Engineer: The starting design is a 70-residue minibinder against 3-hydroxyanthranilate 3,4-dioxygenase.

Target: MLPIPLNFNAWLDENMHRLQPPVCNYVFQEGKDTMVMVVGGPNSRTDFHINPTEEWFFQIKGRMLLRMADPGTHQITDQYIEEGGMVLVPANTPHSPNRFADTVGLVIERKRPGQQEALRWYCEQCNAVVHEKWFICNDLNTDLVPIINAYKASDELRTCGQCGHLNPIAYTPKEDSA

Starting binder: MERSFKILPEEEREEIIEEFVERIEGFSIEELEIWLNYIENAQARGENDAELLEMAENAVLERIKELKGQ

Predicted structure:
Amino acid sequence: MLPIPLNFNAWLDENMHRLQPPVCNYVFQEGKDTMVMVVGGPNSRTDFHINPTEEWFFQIKGRMLLRMADPGTHQITDQYIEEGGMVLVPANTPHSPNRFADTVGLVIERKRPGQQEALRWYCEQCNAVVHEKWFICNDLNTDLVPIINAYKASDELRTCGQCGHLNPIAYTPKEDSA
Amino acid sequence: MERSFKILPEEEREEIIEEFVERIEGFSIEELEIWLNYIENAQARGENDAELLEMAENAVLERIKELKGQ
């Protein structure tokens, strides 16, 4: 059967208020190669993701903070994507999305079967890589979650090998710099 | 990476669920069934905190049971 258009605005009108804890992410459309997610908040992360594919971000309501790291220098740039703003994140660009309460965004990404991706943490003091893990993600719960949990649970993993700084388990972005 | 998983401390999960239970107390059975389907779809995709979703699902099911048992 050929696909029939969905009225996204009608779906938002009915469901936007549900895009908050306990359910912040909703896969709106999923094909063989592409995933379209509607994402609320709040949600903040310490990890940066490195994907072999591009990711497209669009803010429908409110702003988000997308942290990006230069893959060569490890310099972190904080990018606020304002309401109505869009950015296409290139492949292999480390990034960390942070979202605020009462916000709604759209994310389009490619599926990555059999390809490696990574989680990476940077030292907040000296920008060195603190910890990094490459993996193939067949199931988020078995392949990604244990990596994050191991990092959060270990002072040794969170300790920067270059400067000795013990890095935090949580990151709190400034919403009010909005 | 928005298909990624938010990992929460246990106390944060408890706070979220306490608020959610209060929120759904006023829901009709129709609204609760819509929420149940919404949560189940989120669970199937694995793009949220799995433990939190299980707690939320249980809260909705318990509330439905209370309303139907009266």

How does it sit?

Analyst: Every structure and binding outcome here is computed, not measured. The binder's N-terminal loop reaches in among the target's strands, where binder Glu2 forms a salt bridge with target Arg99. Binder Ser4, Phe5 and Ile7 follow a target helix bearing Leu144, Val145 and Ile148. The binder's helices gather around the target's Pro21, Pro22 and Val23 loop and extend to its Arg18 and Tyr26.

Engineer: Is mutating binder tryptophan 35 to alanine a gain or a loss for binding?

Analyst: A large predicted loss. Trp35 rests against target Arg18, and with alanine the binder has no reliable placement. A methyl group probably cannot replace the broad ring surface beside that arginine.

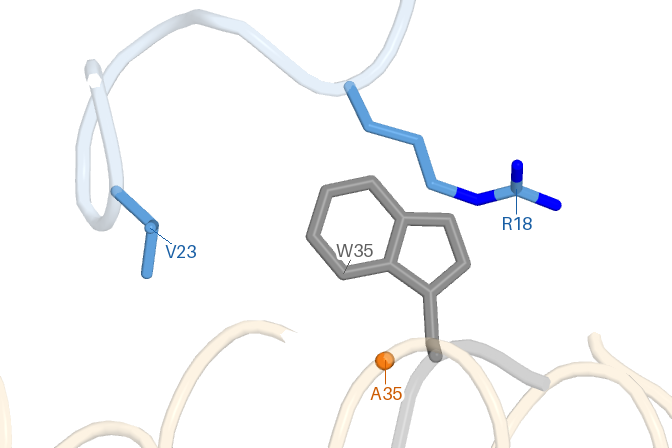
Tryptophan 35 to alanine, with the old side chain gray, the new one orange, and target Arg18 and Val23 blue. Throughout, dashed lines are the polar contacts of just the one model drawn; only those that persist from model to model count as bonds in the text.

Engineer: Does serine 4 to arginine improve on the baseline?

Analyst: No, it is predicted to be a long step backward. Ser4 hydrogen bonds to target Arg45 and touches target Leu144, while the variant's position is uncertain. Extra bulk and a positive charge beside another arginine may both hurt.

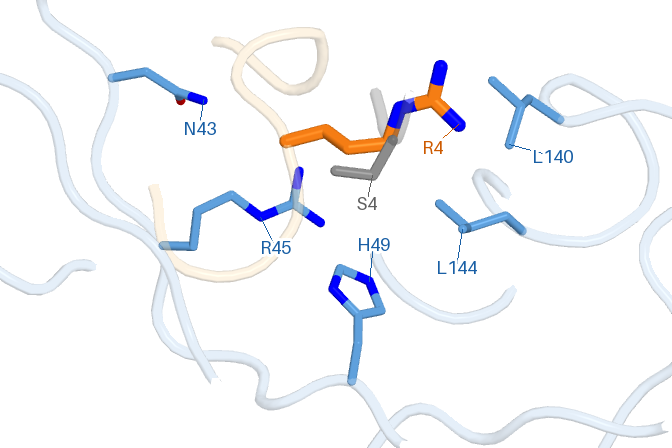
Serine 4 to arginine, overlaid on the baseline pose, with target Arg45 and Leu144.

Engineer: What do serine 4 to leucine and leucine 52 to methionine do to binding?

Analyst: Predicted binding becomes much weaker, with no dependable pose. Leucine cannot make serine's side-chain hydrogen bond to target Arg45, but binder Leu52's fit against target Pro22 is also at stake, so either mutation could be responsible.

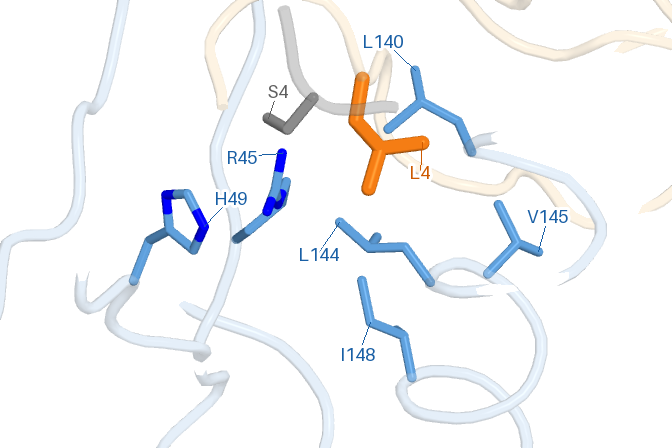
Serine 4 to leucine, with target Arg45, Leu140 and Leu144.

Engineer: With glutamate 2 to tryptophan, phenylalanine 5 to methionine and leucine 52 to phenylalanine, would the binder hold the target more tightly or less?

Analyst: Far less tightly, as modelled. The original residues meet target Arg99, Val145 and Pro22 respectively, and the variant finds no convincing fit. Losing the salt bridge is one plausible cause among several.

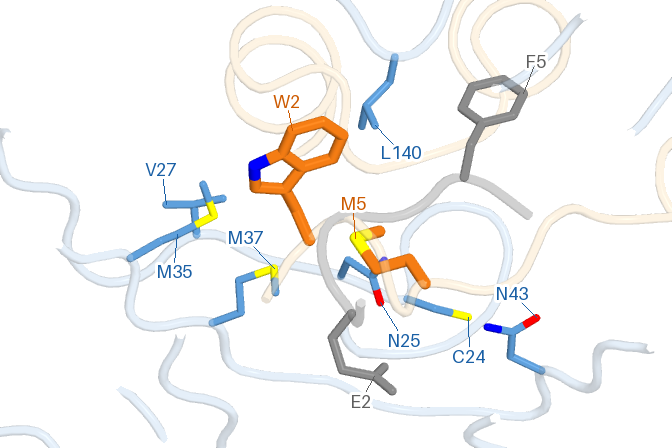
Glutamate 2 to tryptophan and phenylalanine 5 to methionine, overlaid on the baseline pose, with target Asn25, Met37 and Leu140.

Engineer: Are glutamate 2 to valine, phenylalanine 20 to glutamine and glutamate 47 to tryptophan likely to make the binder stickier?

Analyst: No, it is expected to be much less sticky, and its placement is unresolved. The mutations remove the charge facing target Arg99, replace the ring on target Pro22 and add bulk near target Val27. Their effects cannot be separated.

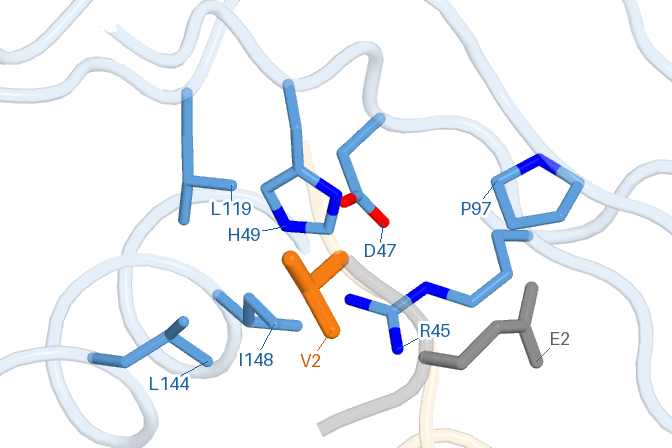
Glutamate 2 to valine, overlaid on the baseline pose, with target Arg45, His49 and Pro97.

Engineer: Are methionine 1 to leucine, glutamate 2 to valine and tryptophan 35 to lysine a gain or a loss?

Analyst: A heavy predicted loss, without a trustworthy pose. In the baseline, Met1 touches target His49. The variant alters that side chain, removes Glu2's charge and puts a positive residue where Trp35 meets target Arg18. Given the alanine result, losing the tryptophan might be enough.

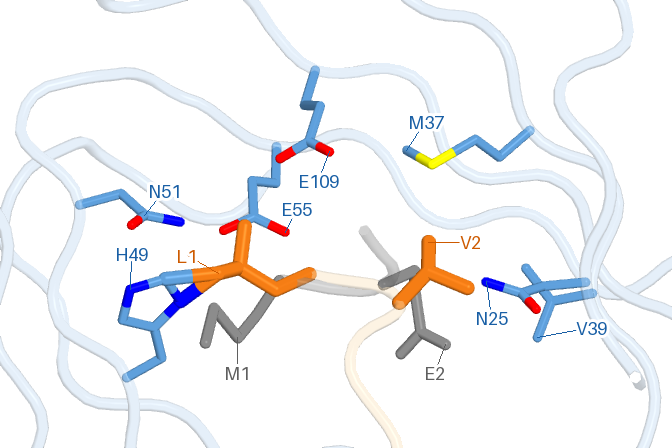
Methionine 1 to leucine and glutamate 2 to valine, with target His49, Glu55 and Glu109.

Engineer: Do phenylalanine 5 to tyrosine, tyrosine 38 to phenylalanine and leucine 53 to isoleucine improve on the baseline?

Analyst: Yes, a predicted improvement, and all three carry forward. Position 38 gives up a hydrogen bond to the target's Arg18 backbone, but keeps its packing and adds target Trp11, Asn15 and Leu19. Binder Tyr5 loses steady contact with target Val145, while binder Ile53 stays on target Val23. The ring at 38 may settle better without its hydroxyl, though that mutation is not isolated.

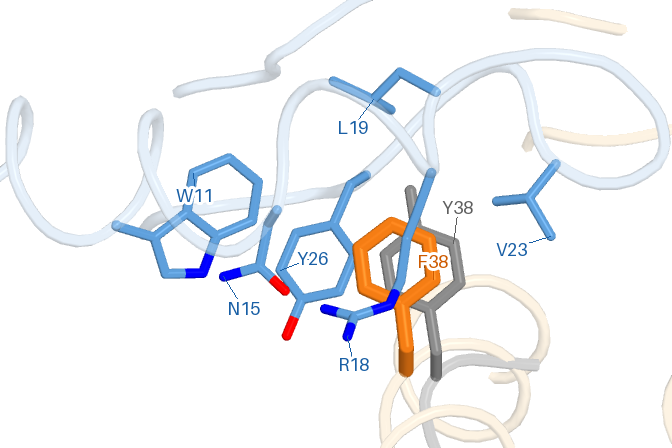
Tyrosine 38 to phenylalanine, with target Trp11, Asn15, Arg18, Leu19, Val23 and Tyr26.

Engineer: What follows from glutamate 2 to phenylalanine with leucine 52 to phenylalanine?

Analyst: Computed binding becomes much weaker. Glu2 lies against target Val39, Phe57 and Pro97 and pairs with Arg99, whereas Phe2 only grazes target Asn43 and Arg45. Binder Phe52 still meets target Pro22. This suggests that a hydrophobic ring cannot stand in for the acid, although position 52 may contribute.

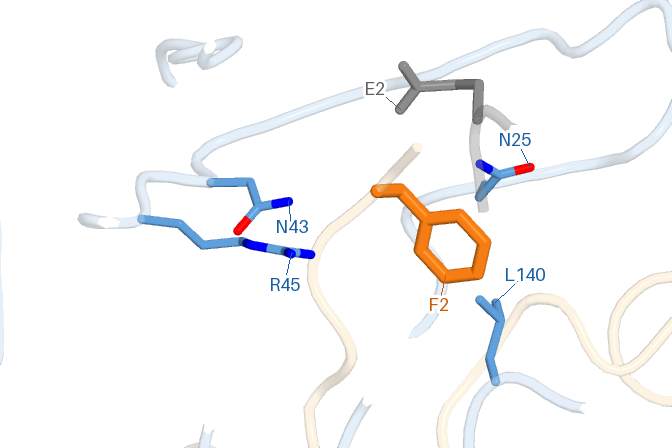
Glutamate 2 to phenylalanine, with the old binder overlaid on the new pose and target Asn43 and Arg45 shown.

Engineer: Would methionine 1 to arginine, serine 4 to glutamine and leucine 52 to tyrosine help the binder or hinder it?

Analyst: They are predicted to hinder it greatly. Arg1 gains a salt bridge to target Glu117 but loses methionine's packing against target Leu140 and Leu144, plus backbone hydrogen bonds to target Glu55 and His95. Position 4 makes only glancing contact before and after, and Tyr52 remains on target Pro22. A new salt bridge does not rescue this combination.

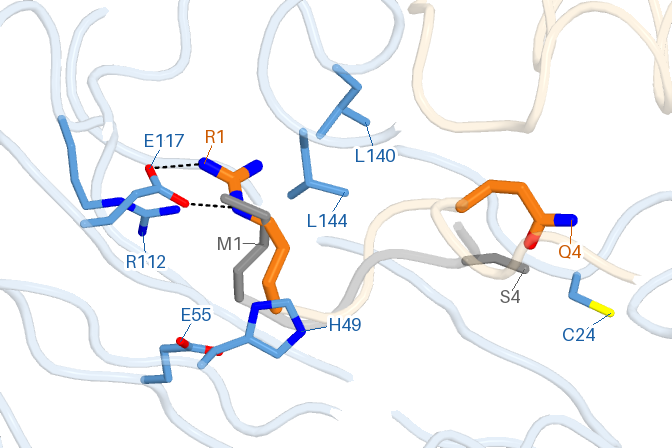
Methionine 1 to arginine and serine 4 to glutamine, with target His49, Glu117, Leu140 and Leu144.

Engineer: Are isoleucine 53 to leucine and alanine 56 to valine likely to make it stickier?

Analyst: No, less sticky in the prediction. Leu53 only brushes target Val23, where isoleucine sits against it, and Val56 keeps alanine's contact with target Pro22. Hydrogen bonds rearrange elsewhere, with binder Arg23 losing its link to target Pro21. The helices may be sensitive to side-chain shape around this loop.

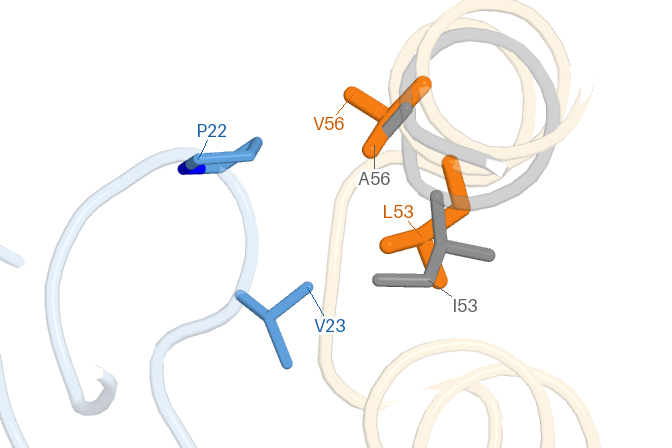
Isoleucine 53 to leucine and alanine 56 to valine, with target Pro22 and Val23.

Engineer: Is phenylalanine 20 to tyrosine a gain or a loss?

Analyst: A predicted loss. Both rings lie against target Pro22, so the contacts do not explain the cost of the hydroxyl.

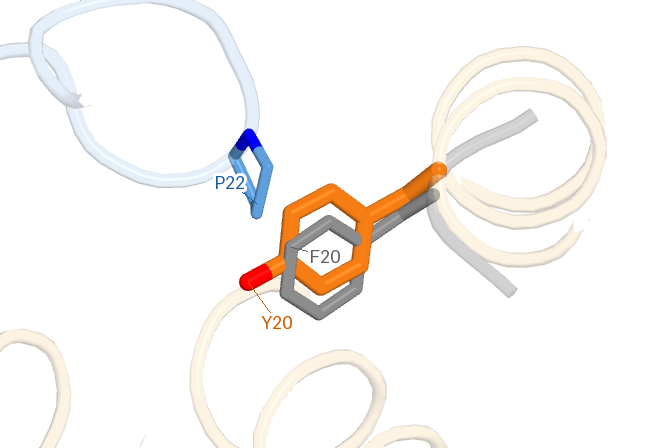
Phenylalanine 20 to tyrosine, with target Pro22.

Engineer: Do arginine 3 to glutamate and proline 9 to threonine improve on the baseline?

Analyst: Yes, they are a computed improvement, and both are kept. Arg3 touches target Met35 and Leu140, whereas Glu3 lies by target Phe57 and Pro97, previously neighbors of binder Glu2. Glu2 moves to target Leu140 and Leu144 and pairs with target Arg112, so the loop appears to shift register. The gain comes despite Glu3 approaching the target's acidic Glu55 and Glu109. Position 9 has no lasting contact either way, but removing proline could free the backbone, so neither mutation earns sole credit.

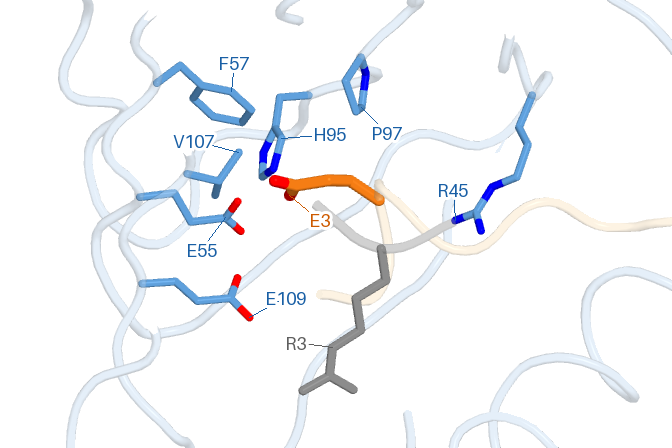
Arginine 3 to glutamate, with target Glu55, Phe57, Pro97 and Glu109.

Engineer: What do glutamate 2 to leucine, isoleucine 7 to threonine and phenylalanine 20 to leucine do to binding?

Analyst: Modelled binding weakens. Leu2 keeps target Leu140 but loses target His49, Leu144 and the Arg112 salt bridge. Thr7 still touches target Ile148, and Leu20 still meets target Pro22. The lost charge pair may matter, even though binder Glu3 gains one with target Arg99.

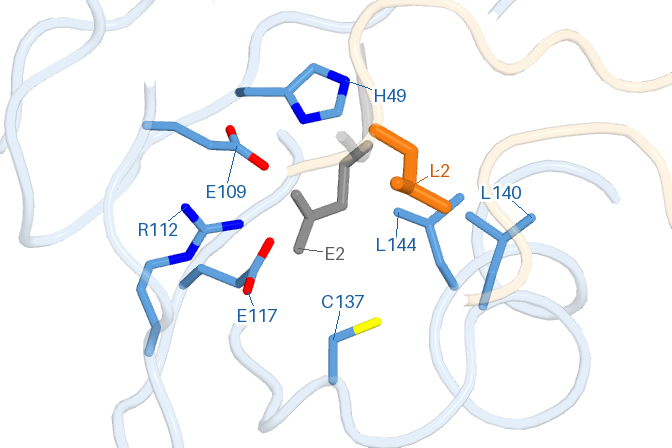
Glutamate 2 to leucine, with target His49, Arg112, Leu140 and Leu144.

Engineer: Would glutamate 2 to tyrosine, isoleucine 7 to serine and glycine 46 to leucine give a stronger binder or a weaker one?

Analyst: A weaker one, by prediction. Of glutamate's partners, Tyr2 retains only target Leu140. Ser7 trades packing on target Ile148 for hydrogen bonds to target Asn149 and Lys152, and position 46 hardly reaches the target either way. The losses at 2 and 7 are both plausible causes.

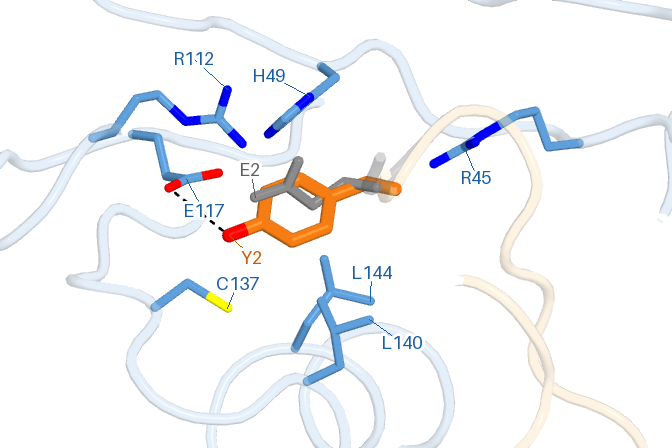
Glutamate 2 to tyrosine, with target Arg45, Arg112 and Leu140.

Engineer: Is isoleucine 7 to lysine likely to make the binder stickier?

Analyst: No, it is expected to be less sticky. Lys7 leaves target Ile148 for Val145 and Asn149, while binder Glu2 slips off target Leu140 and Leu144. A branched hydrophobic side chain may hold the loop against this helix better.

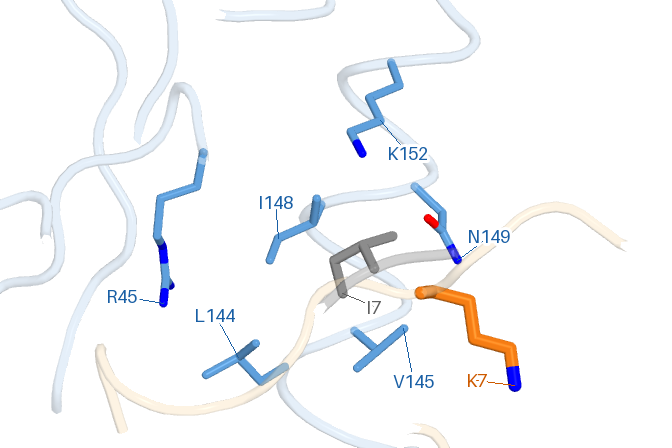
Isoleucine 7 to lysine, with target Val145, Ile148 and Asn149.

Engineer: On this baseline, is phenylalanine 20 to tyrosine a gain or a loss?

Analyst: A large predicted loss. The ring stays on target Pro22, but binder Glu2 loses its packing against target Leu140 and Leu144. The local contact offers no explanation, and the effect may travel through the overall pose.

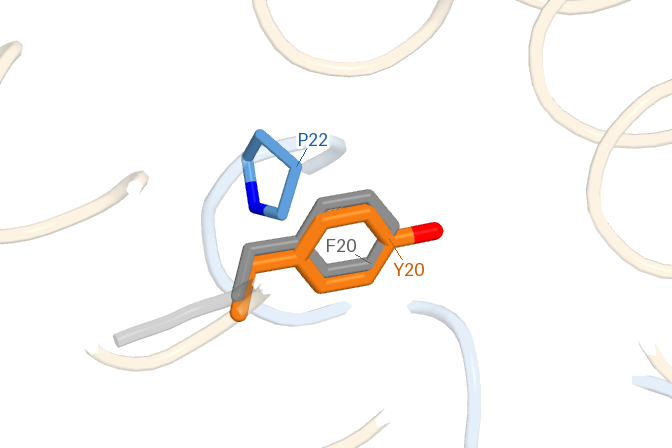
Phenylalanine 20 to tyrosine, beside target Pro22.

Engineer: Does glutamate 47 to serine improve on the baseline?

Analyst: Yes, a predicted improvement, and it is kept. Glu47 simply leans on target Asn25, whereas Ser47 hydrogen bonds to it through the binder backbone. Binder Ser4 switches to a backbone hydrogen bond with the same asparagine, and binder Tyr5 gains target Leu144, although binder Phe38 loses target Leu19. The smaller side chain may let both loops seat more closely.

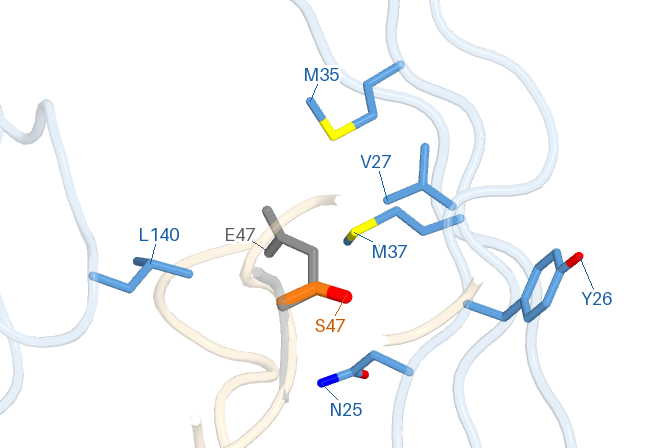
Glutamate 47 to serine, with target Asn25, Val27 and Met37.

Engineer: Which design is best overall?

Analyst: The one just reached, which is predicted to bind far better than the start and has a confidently modelled interface. It carries Glu3, Tyr5, Thr9, Phe38, Ser47 and Ile53.

Final binder: MEESYKILTEEEREEIIEEFVERIEGFSIEELEIWLNFIENAQARGSNDAELIEMAENAVLERIKELKGQ

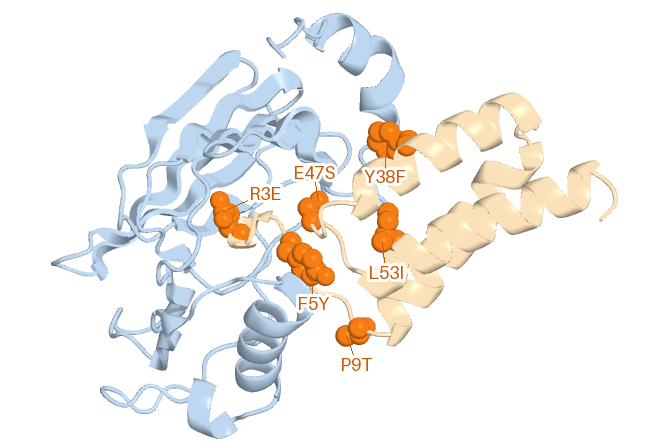
The final complex, with the target pale blue, the binder pale orange and side chains that differ from the start as orange spheres.

Engineer: What does this target want from a binder?

Analyst: The predictions favor an N-terminal loop that mixes acidic and hydrophobic side chains. Binder Glu2 pairs with target Arg112, and binder Glu3 hydrogen bonds to target His49. Binder Met1, Tyr5 and Ile7 cover the target's hydrophobic stretch from Leu140 to Ile148. Small serines suit binder positions 4 and 47, whose backbones bond to target Asn25.

On the helices, they favor binder Phe20 and Leu52 against target Pro22, binder Ile53 against target Val23, binder Trp35 against target Arg18, and binder Phe38 among target Trp11, Val23 and Tyr26.

They disfavor alanine at binder position 35, arginine at 4, lysine at 7 and tyrosine at 20. Every variant replacing Glu2 or Leu52 also fares worse, though always alongside other mutations, so those preferences are less certain.